Target, the bacterial ribonuclease VapC: MSNYALLLGSEIGRFDMVLCDTNIFISAFNGREDTINQLNTIGLVNIVLSSITVMELYQGMGNKTELAQMRRKIKYYDVVQIDDRISKKAIEFIETYKLSHGLLIPDAIIGATAVVHQIPLYTYNVKDFDFLPSIVLHKSV

Starting design, a 74-residue minibinder: MKTLEEIKKEVSEKSFKGNTEEEMDKAMLTLRATARKLRREYADEPESAQKVKRELDEEFRKQFSEQLKKLFKQ

Computed backbone of the complex, before any changes:
Amino acid sequence: MSNYALLLGSEIGRFDMVLCDTNIFISAFNGREDTINQLNTIGLVNIVLSSITVMELYQGMGNKTELAQMRRKIKYYDVVQIDDRISKKAIEFIETYKLSHGLLIPDAIIGATAVVHQIPLYTYNVKDFDFLPSIVLHKSV
Amino acid sequence: MKTLEEIKKEVSEKSFKGNTEEEMDKAMLTLRATARKLRREYADEPESAQKVKRELDEEFRKQFSEQLKKLFKQ
């Protein structure tokens, strides 16, 4: 059983997990206190990120030193891979919502991950996702 | 079958030791494995299992606070 399949194999465990998008990690790594507090409340073992978020975080690095530092920062979080179901759902989301809402590929994949795995999405950009059918957005406490 | 309190005590006492990055990495692997076990085997007491996961997360962060500060410092 792959690691991401084990993360999603428990019905109760899915309610514990929170998919965090790219800007949540950027904000936390830049020291934003409310983001750090919210991630602490969620808990390290309940925080997951899409492989597309890993790609975006690495793509933003300007040299090998920054890339190595970013890898160290995110190695403690579980990564959800893009499987066949997520890929197909993201295609449907782009077909349906690119023209009406400007949906971009990274957000389509992140939103599809949240919907396929029934995991709440934590994002600052609620309007980029709230139109997706069956999406659940994580509410900060 | 172990109780949730027995699991918490064993994990924290056996795995949350030291203060090196290698020790933190090993402790994190155990914490993740424990969380998967709690989701799978204690699904009938989800609130208690969630409480134990939260308490272990707090103990992990307390044990490795200096390493976590270093990690998020540039």

The binder's second and third helices lie across the target's Leu44, Val45 and Tyr76, with the charged target residues Asp16, Arg72, Lys75 and Asp78 nearby. Every structure and outcome here is computed, not measured at the bench. Each step modifies the incumbent, the best design so far.

Step 1 changes methionine 24 to lysine. Honestly, the prediction looks like a large step backward. Met24 packs against the target's Tyr76, whereas the lysine variant yields no reliable placement on the target. A charge probably suits this aromatic contact poorly.

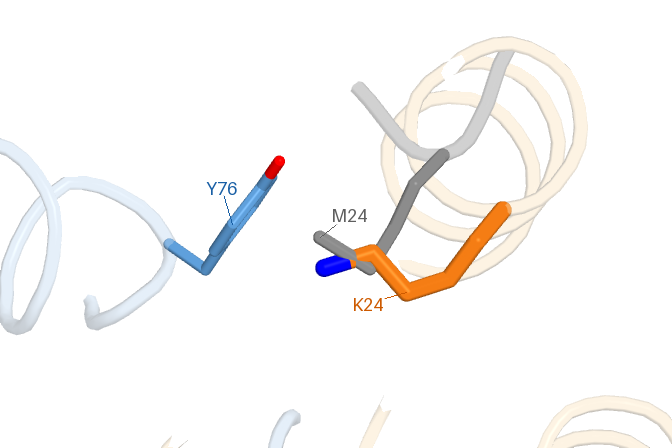
Methionine 24 to lysine near Tyr76, with the old side chain gray, the new one orange and target residues blue. These views use one predicted model apiece and draw its polar contacts as dashes; the discussion ignores those that don't recur across predictions.

Step 2, arginine 36 to lysine, versus the incumbent: predicted to be about equivalent. Arg36 forms a salt bridge with the target's Asp78, while lysine finds no lasting partner. The bridge seems dispensable, perhaps because the binder's Arg32 also pairs with Asp78.

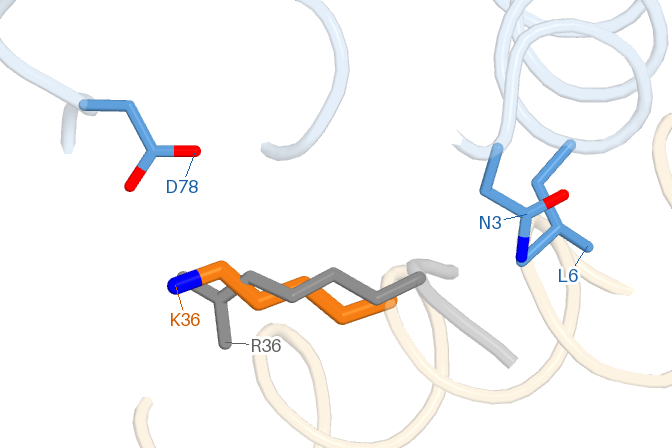
Arginine 36 to lysine, with the target's Asn3, Leu6 and Asp78.

Entry for step 3, glutamate 21 to lysine: a predicted regression. Glu21 pairs with the target's Lys75. Lysine gives up that bridge and lies against the target's Arg72, where like charges presumably repel.

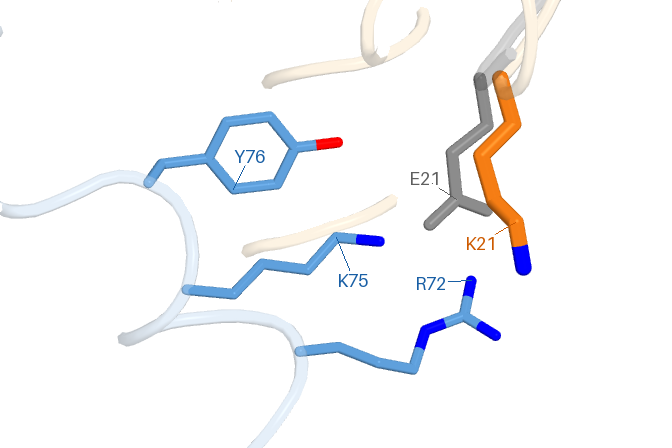
Glutamate 21 to lysine, with the target's Arg72, Lys75 and Tyr76.

Step 4 changes glutamate 21 to isoleucine, which looks like a wash in the prediction. The Lys75 bridge goes again, and isoleucine only grazes the target's Arg72 and Tyr76, while the binder's Phe72 picks up the target's Lys73. This suggests that lysine's problem is its positive charge more than the missing bridge.

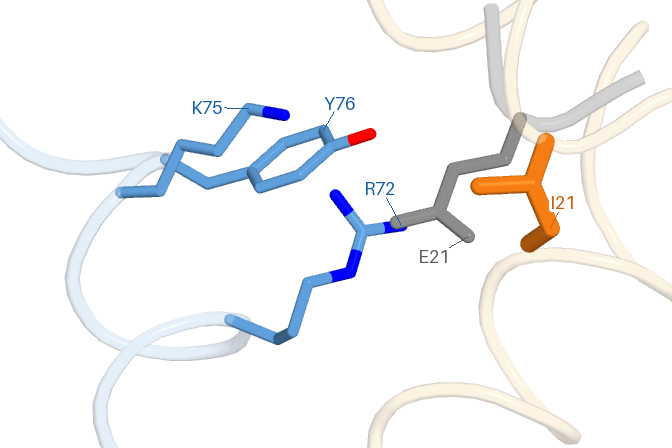
Glutamate 21 to isoleucine, with the target's Arg72, Lys75 and Tyr76.

Step 5, arginine 32 to tyrosine with aspartate 57 to serine, versus the incumbent: predicted weaker. Tyr32 trades a salt bridge to the target's Asp78 for packing on Leu44, Val45, Tyr76 and Tyr77 and a hydrogen bond to the Leu44 backbone. Ser57 loses the bond that aspartate makes to that backbone, and the binder shifts. Either replacement could be responsible, and the starting design remains the incumbent.

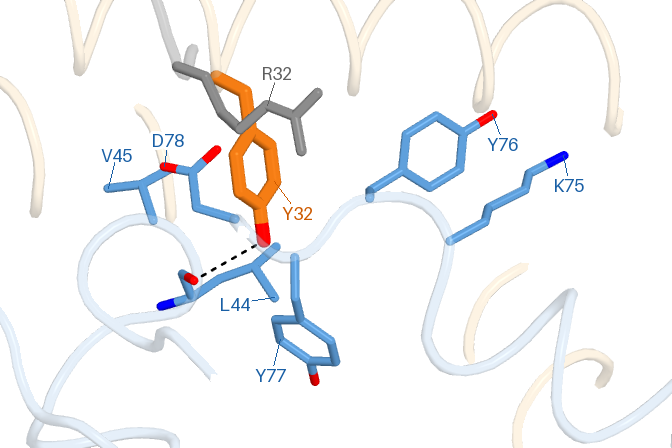
Arginine 32 to tyrosine, with the target's Leu44, Val45, Tyr76, Tyr77 and Asp78.

Entry for step 6, leucine 71 to histidine: a large predicted improvement, and the new incumbent. Leucine packs against the target's Arg72, Lys73 and Tyr76. Histidine sits among Phe29, Lys73, Tyr76 and Tyr77, hydrogen-bonding to Tyr77 and, through its backbone, to Lys73. The binder resettles, and its Asp25 switches from the target's Lys75 to Arg72. A small polar ring probably suits this spot because it can both pack against aromatics and hydrogen-bond.

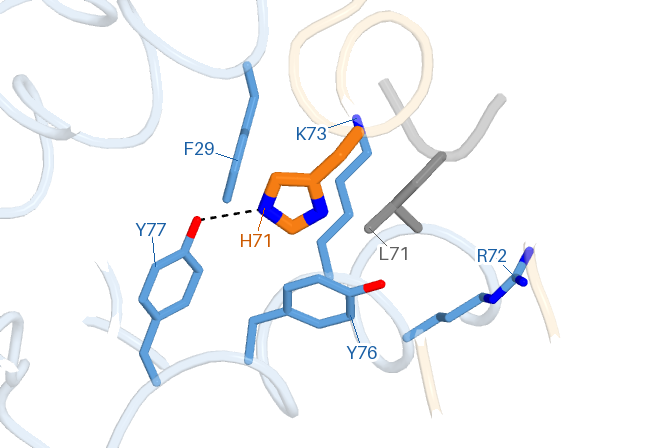
Leucine 71 to histidine, with the target's Phe29, Arg72, Lys73, Tyr76 and Tyr77.

Step 7 changes arginine 36 to histidine and arginine 39 to tryptophan. Honestly, this looks like a major predicted setback. In the incumbent, both arginines form salt bridges with the target's Asp78. His36 manages a hydrogen bond there, while Trp39 leaves Asp78 and Met17 for the target's Leu7 and Glu11. Step 2 casts some suspicion on position 39, but neither replacement is tested alone.

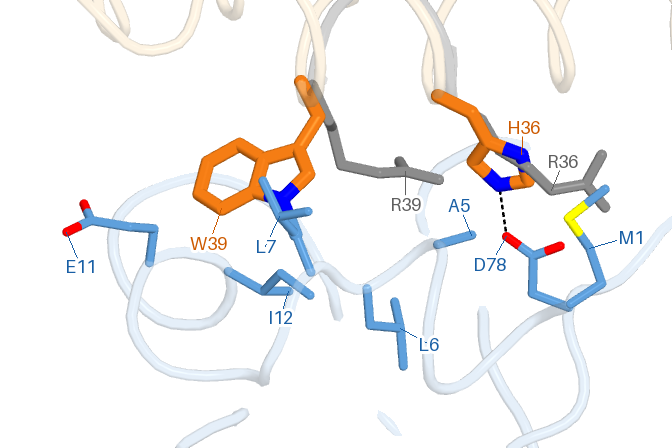
Arginine 36 to histidine and arginine 39 to tryptophan, with the target's Leu7, Glu11 and Asp78.

Step 8, phenylalanine 72 to proline, versus the incumbent: predicted far weaker. The binder's Phe72 rests on the target's Ala28, Phe29 and Ile36 and shares a backbone hydrogen bond with Gly31. With proline, the complex has no dependable arrangement. Proline lacks both the aromatic ring and the backbone NH, and either loss could matter.

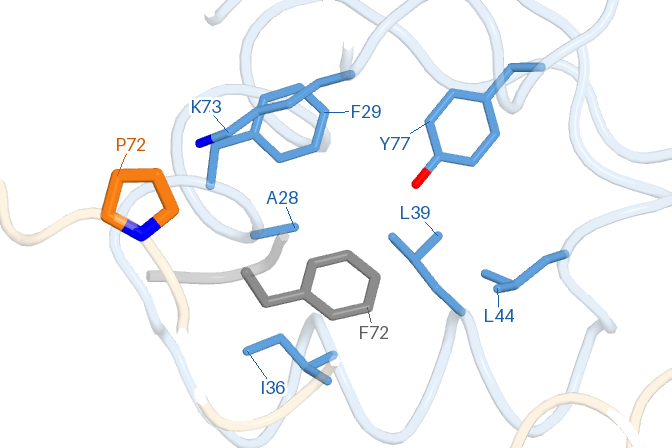
Phenylalanine 72 to proline, laid onto the earlier design's pose, with the target's Ala28, Phe29 and Ile36.

Entry for step 9, alanine 35 to tryptophan: a steep predicted regression. Alanine fits against the target's Val45, whereas tryptophan merely brushes Phe15 and Met17. The binder moves, and its Glu21 and Asp25 lose hold of the target's Arg72. There appears to be too little room for so large a ring.

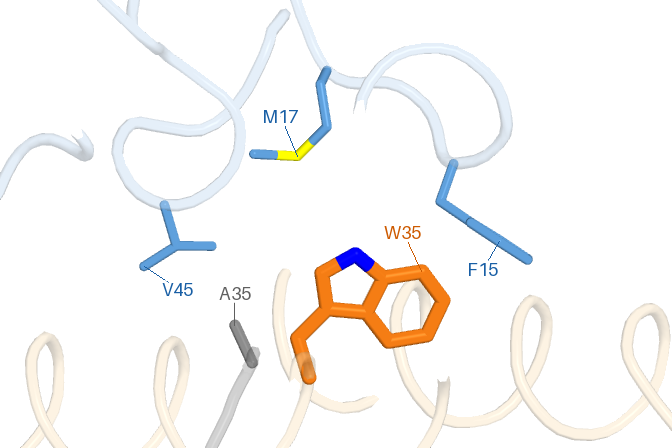
Alanine 35 to tryptophan, with the target's Phe15, Met17 and Val45.

Step 10 changes aspartate 25 to glycine, and the prediction looks much worse. Asp25 pairs with the target's Arg72 and both packs against and hydrogen-bonds to Tyr76. Glycine keeps only faint contact with Tyr76, and the binder shifts, pulling its Met24 and Arg32 off that ring. Glycine may also loosen the helix.

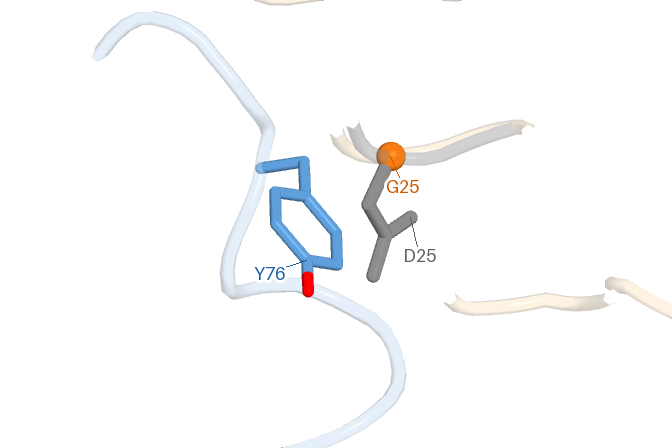
Aspartate 25 to glycine, with the old binder laid onto the new pose beside the target's Tyr76.

Step 11, aspartate 25 to asparagine, versus the incumbent: predicted far weaker. In place of the aspartate's hold on the target's Arg72 and Tyr76, there is no trustworthy docking at all. Asparagine has nearly the same shape but no charge, which points to the carboxylate as the important feature.

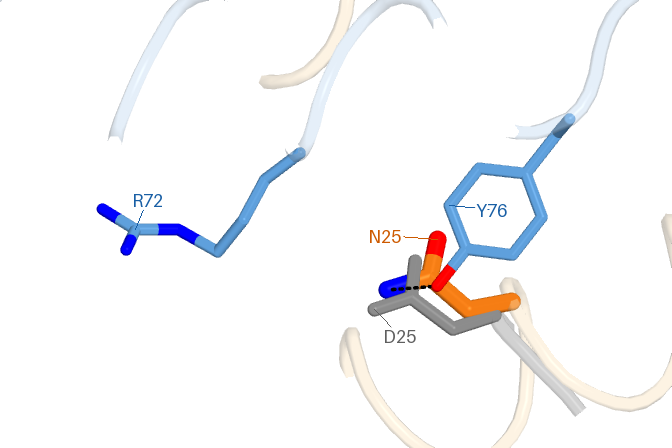
Aspartate 25 to asparagine, with the target's Arg72 and Tyr76.

Entry for step 12, glutamate 21 to methionine with glutamine 50 to lysine: a predicted improvement, and both are carried forward. Met21 gives up a salt bridge with the target's Arg72 and hardly meets it. Lys50 only skims the target's Asp16, where glutamine packs, and the binder's Lys53 gains a hydrogen bond to the target's Asn46. These contacts do not explain the gain, and neither replacement can take sole credit.

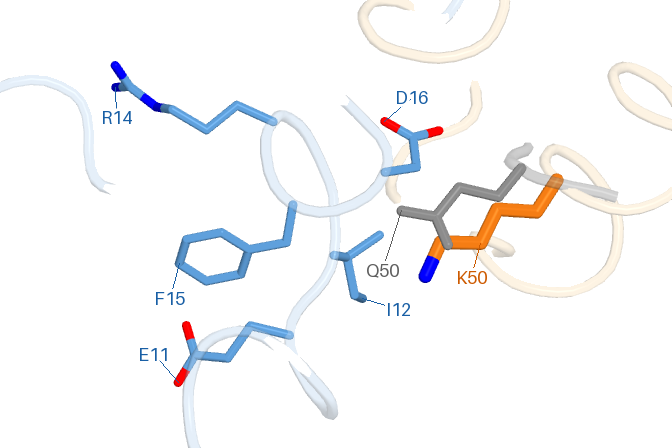
Glutamine 50 to lysine, with the target's loop from Glu11 to Asp16.

Step 13 changes lysine 53 to isoleucine. Honestly, this looks like a predicted improvement, and it becomes the incumbent. Lysine's salt bridge to the target's Asp16 and hydrogen bond to Asn46 give way to packing on Phe15, and the binder's Arg39 gains a hydrogen bond to the Phe15 backbone. Covering that ring with a nonpolar side chain is plausibly worth more than the polar links.

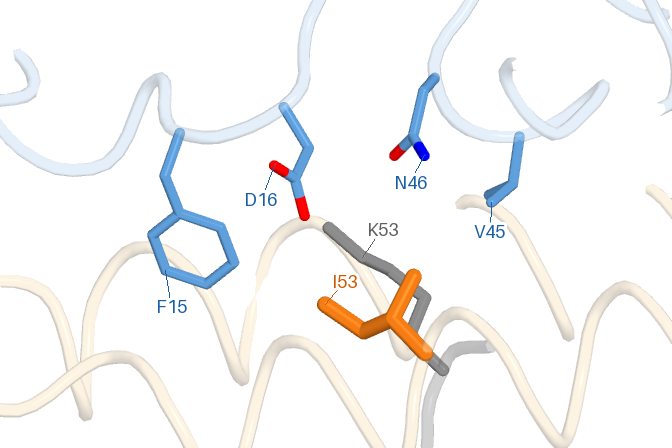
Lysine 53 to isoleucine, with the target's Phe15, Asp16, Val45 and Asn46.

Step 14, phenylalanine 60 to valine with phenylalanine 72 to leucine, versus the incumbent: predicted much weaker. Phe60 has only marginal contact with the target's Leu44 and Tyr76, and valine has none that lasts. Leu72 loses the backbone bond to the target's Gly31 and just grazes Ala28, Phe29 and Ile36, where phenylalanine packs firmly. Position 72 is the likelier cause, although shrinking Phe60 could disturb the binder's own packing.

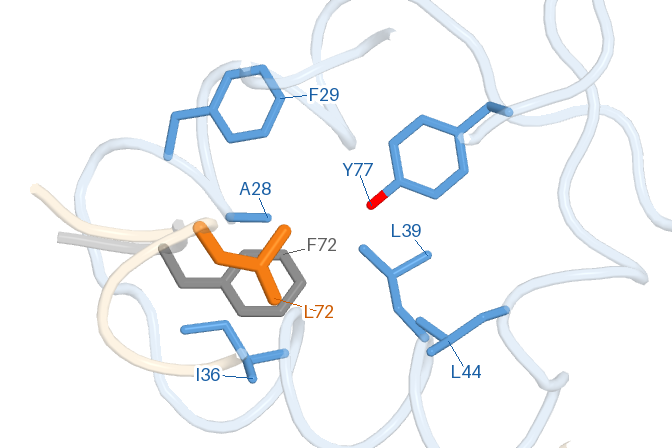
Phenylalanine 72 to leucine, with the target's Ala28, Phe29, Ile36 and Leu44.

Entry for step 15, aspartate 25 to methionine: a large predicted regression. Methionine packs on the target's Lys75 and Tyr76 but loses the Arg72 salt bridge and the hydrogen bonding to Tyr76. The binder's Asp57 also releases the backbone of the target's Leu44 and Val45. As with glycine and asparagine, the missing negative charge is the probable cause.

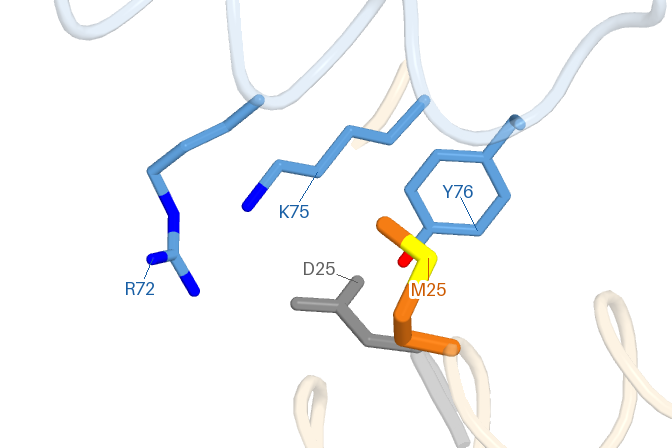
Aspartate 25 to methionine, with the target's Arg72, Lys75 and Tyr76.

Step 16 changes histidine 71 to tryptophan, which looks like a long step backward in the prediction. Tryptophan still packs on the target's Lys73, Tyr76 and Tyr77, but it loses Phe29 and the hydrogen bonds to Lys73 and Tyr77. As with leucine, packing alone seems insufficient, and the bigger ring may not fit where histidine does.

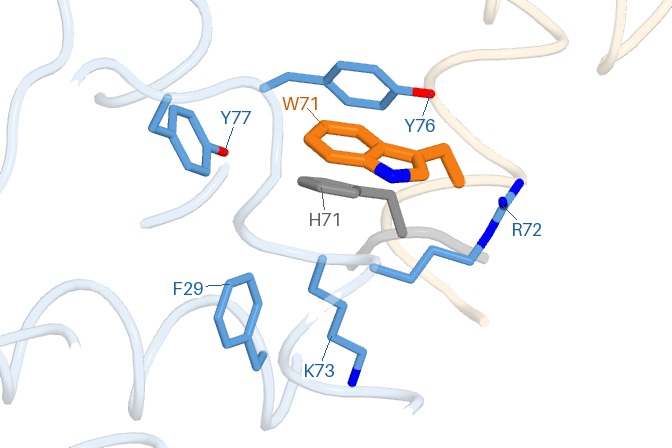
Histidine 71 to tryptophan, with the target's Phe29, Lys73, Tyr76 and Tyr77.

The best design is the incumbent from step 13, carrying Met21, Lys50, Ile53 and His71. It is predicted to be far better than the start, with a confidently modelled interface.

Final design: MKTLEEIKKEVSEKSFKGNTMEEMDKAMLTLRATARKLRREYADEPESAKKVIRELDEEFRKQFSEQLKKHFKQ

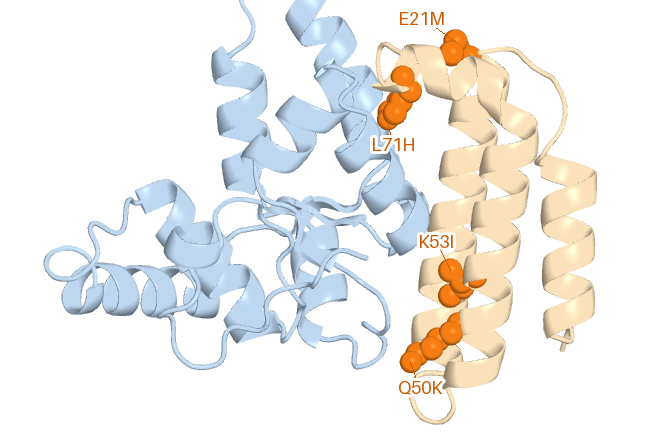
The final complex, with the target pale blue, the binder pale orange and side chains that differ from the start as orange spheres.

The predictions favor a binder that closes around the target's Tyr76 and its neighbors. Position 25 wants aspartate, facing the target's Arg72 and Tyr76, with nonpolar methionine beside it at 24. Position 71 wants histidine's compact, hydrogen-bonding ring at the target's Tyr77, and position 72 does best with phenylalanine against the target's Phe29. At the other end, isoleucine at 53 is favored over lysine for covering the target's Phe15. The binder's Arg32, Arg39 and Asp57 supply polar links to the target's Asp78 and backbone and seem worth keeping, although they are only tested in paired replacements.

There is more freedom at binder position 21, which tolerates a neutral side chain, and at 36, which accepts lysine. The predictions argue against positive charge at 21 or 24, removing the charge at 25, tryptophan's bulk at 35 or 71, and proline at 72.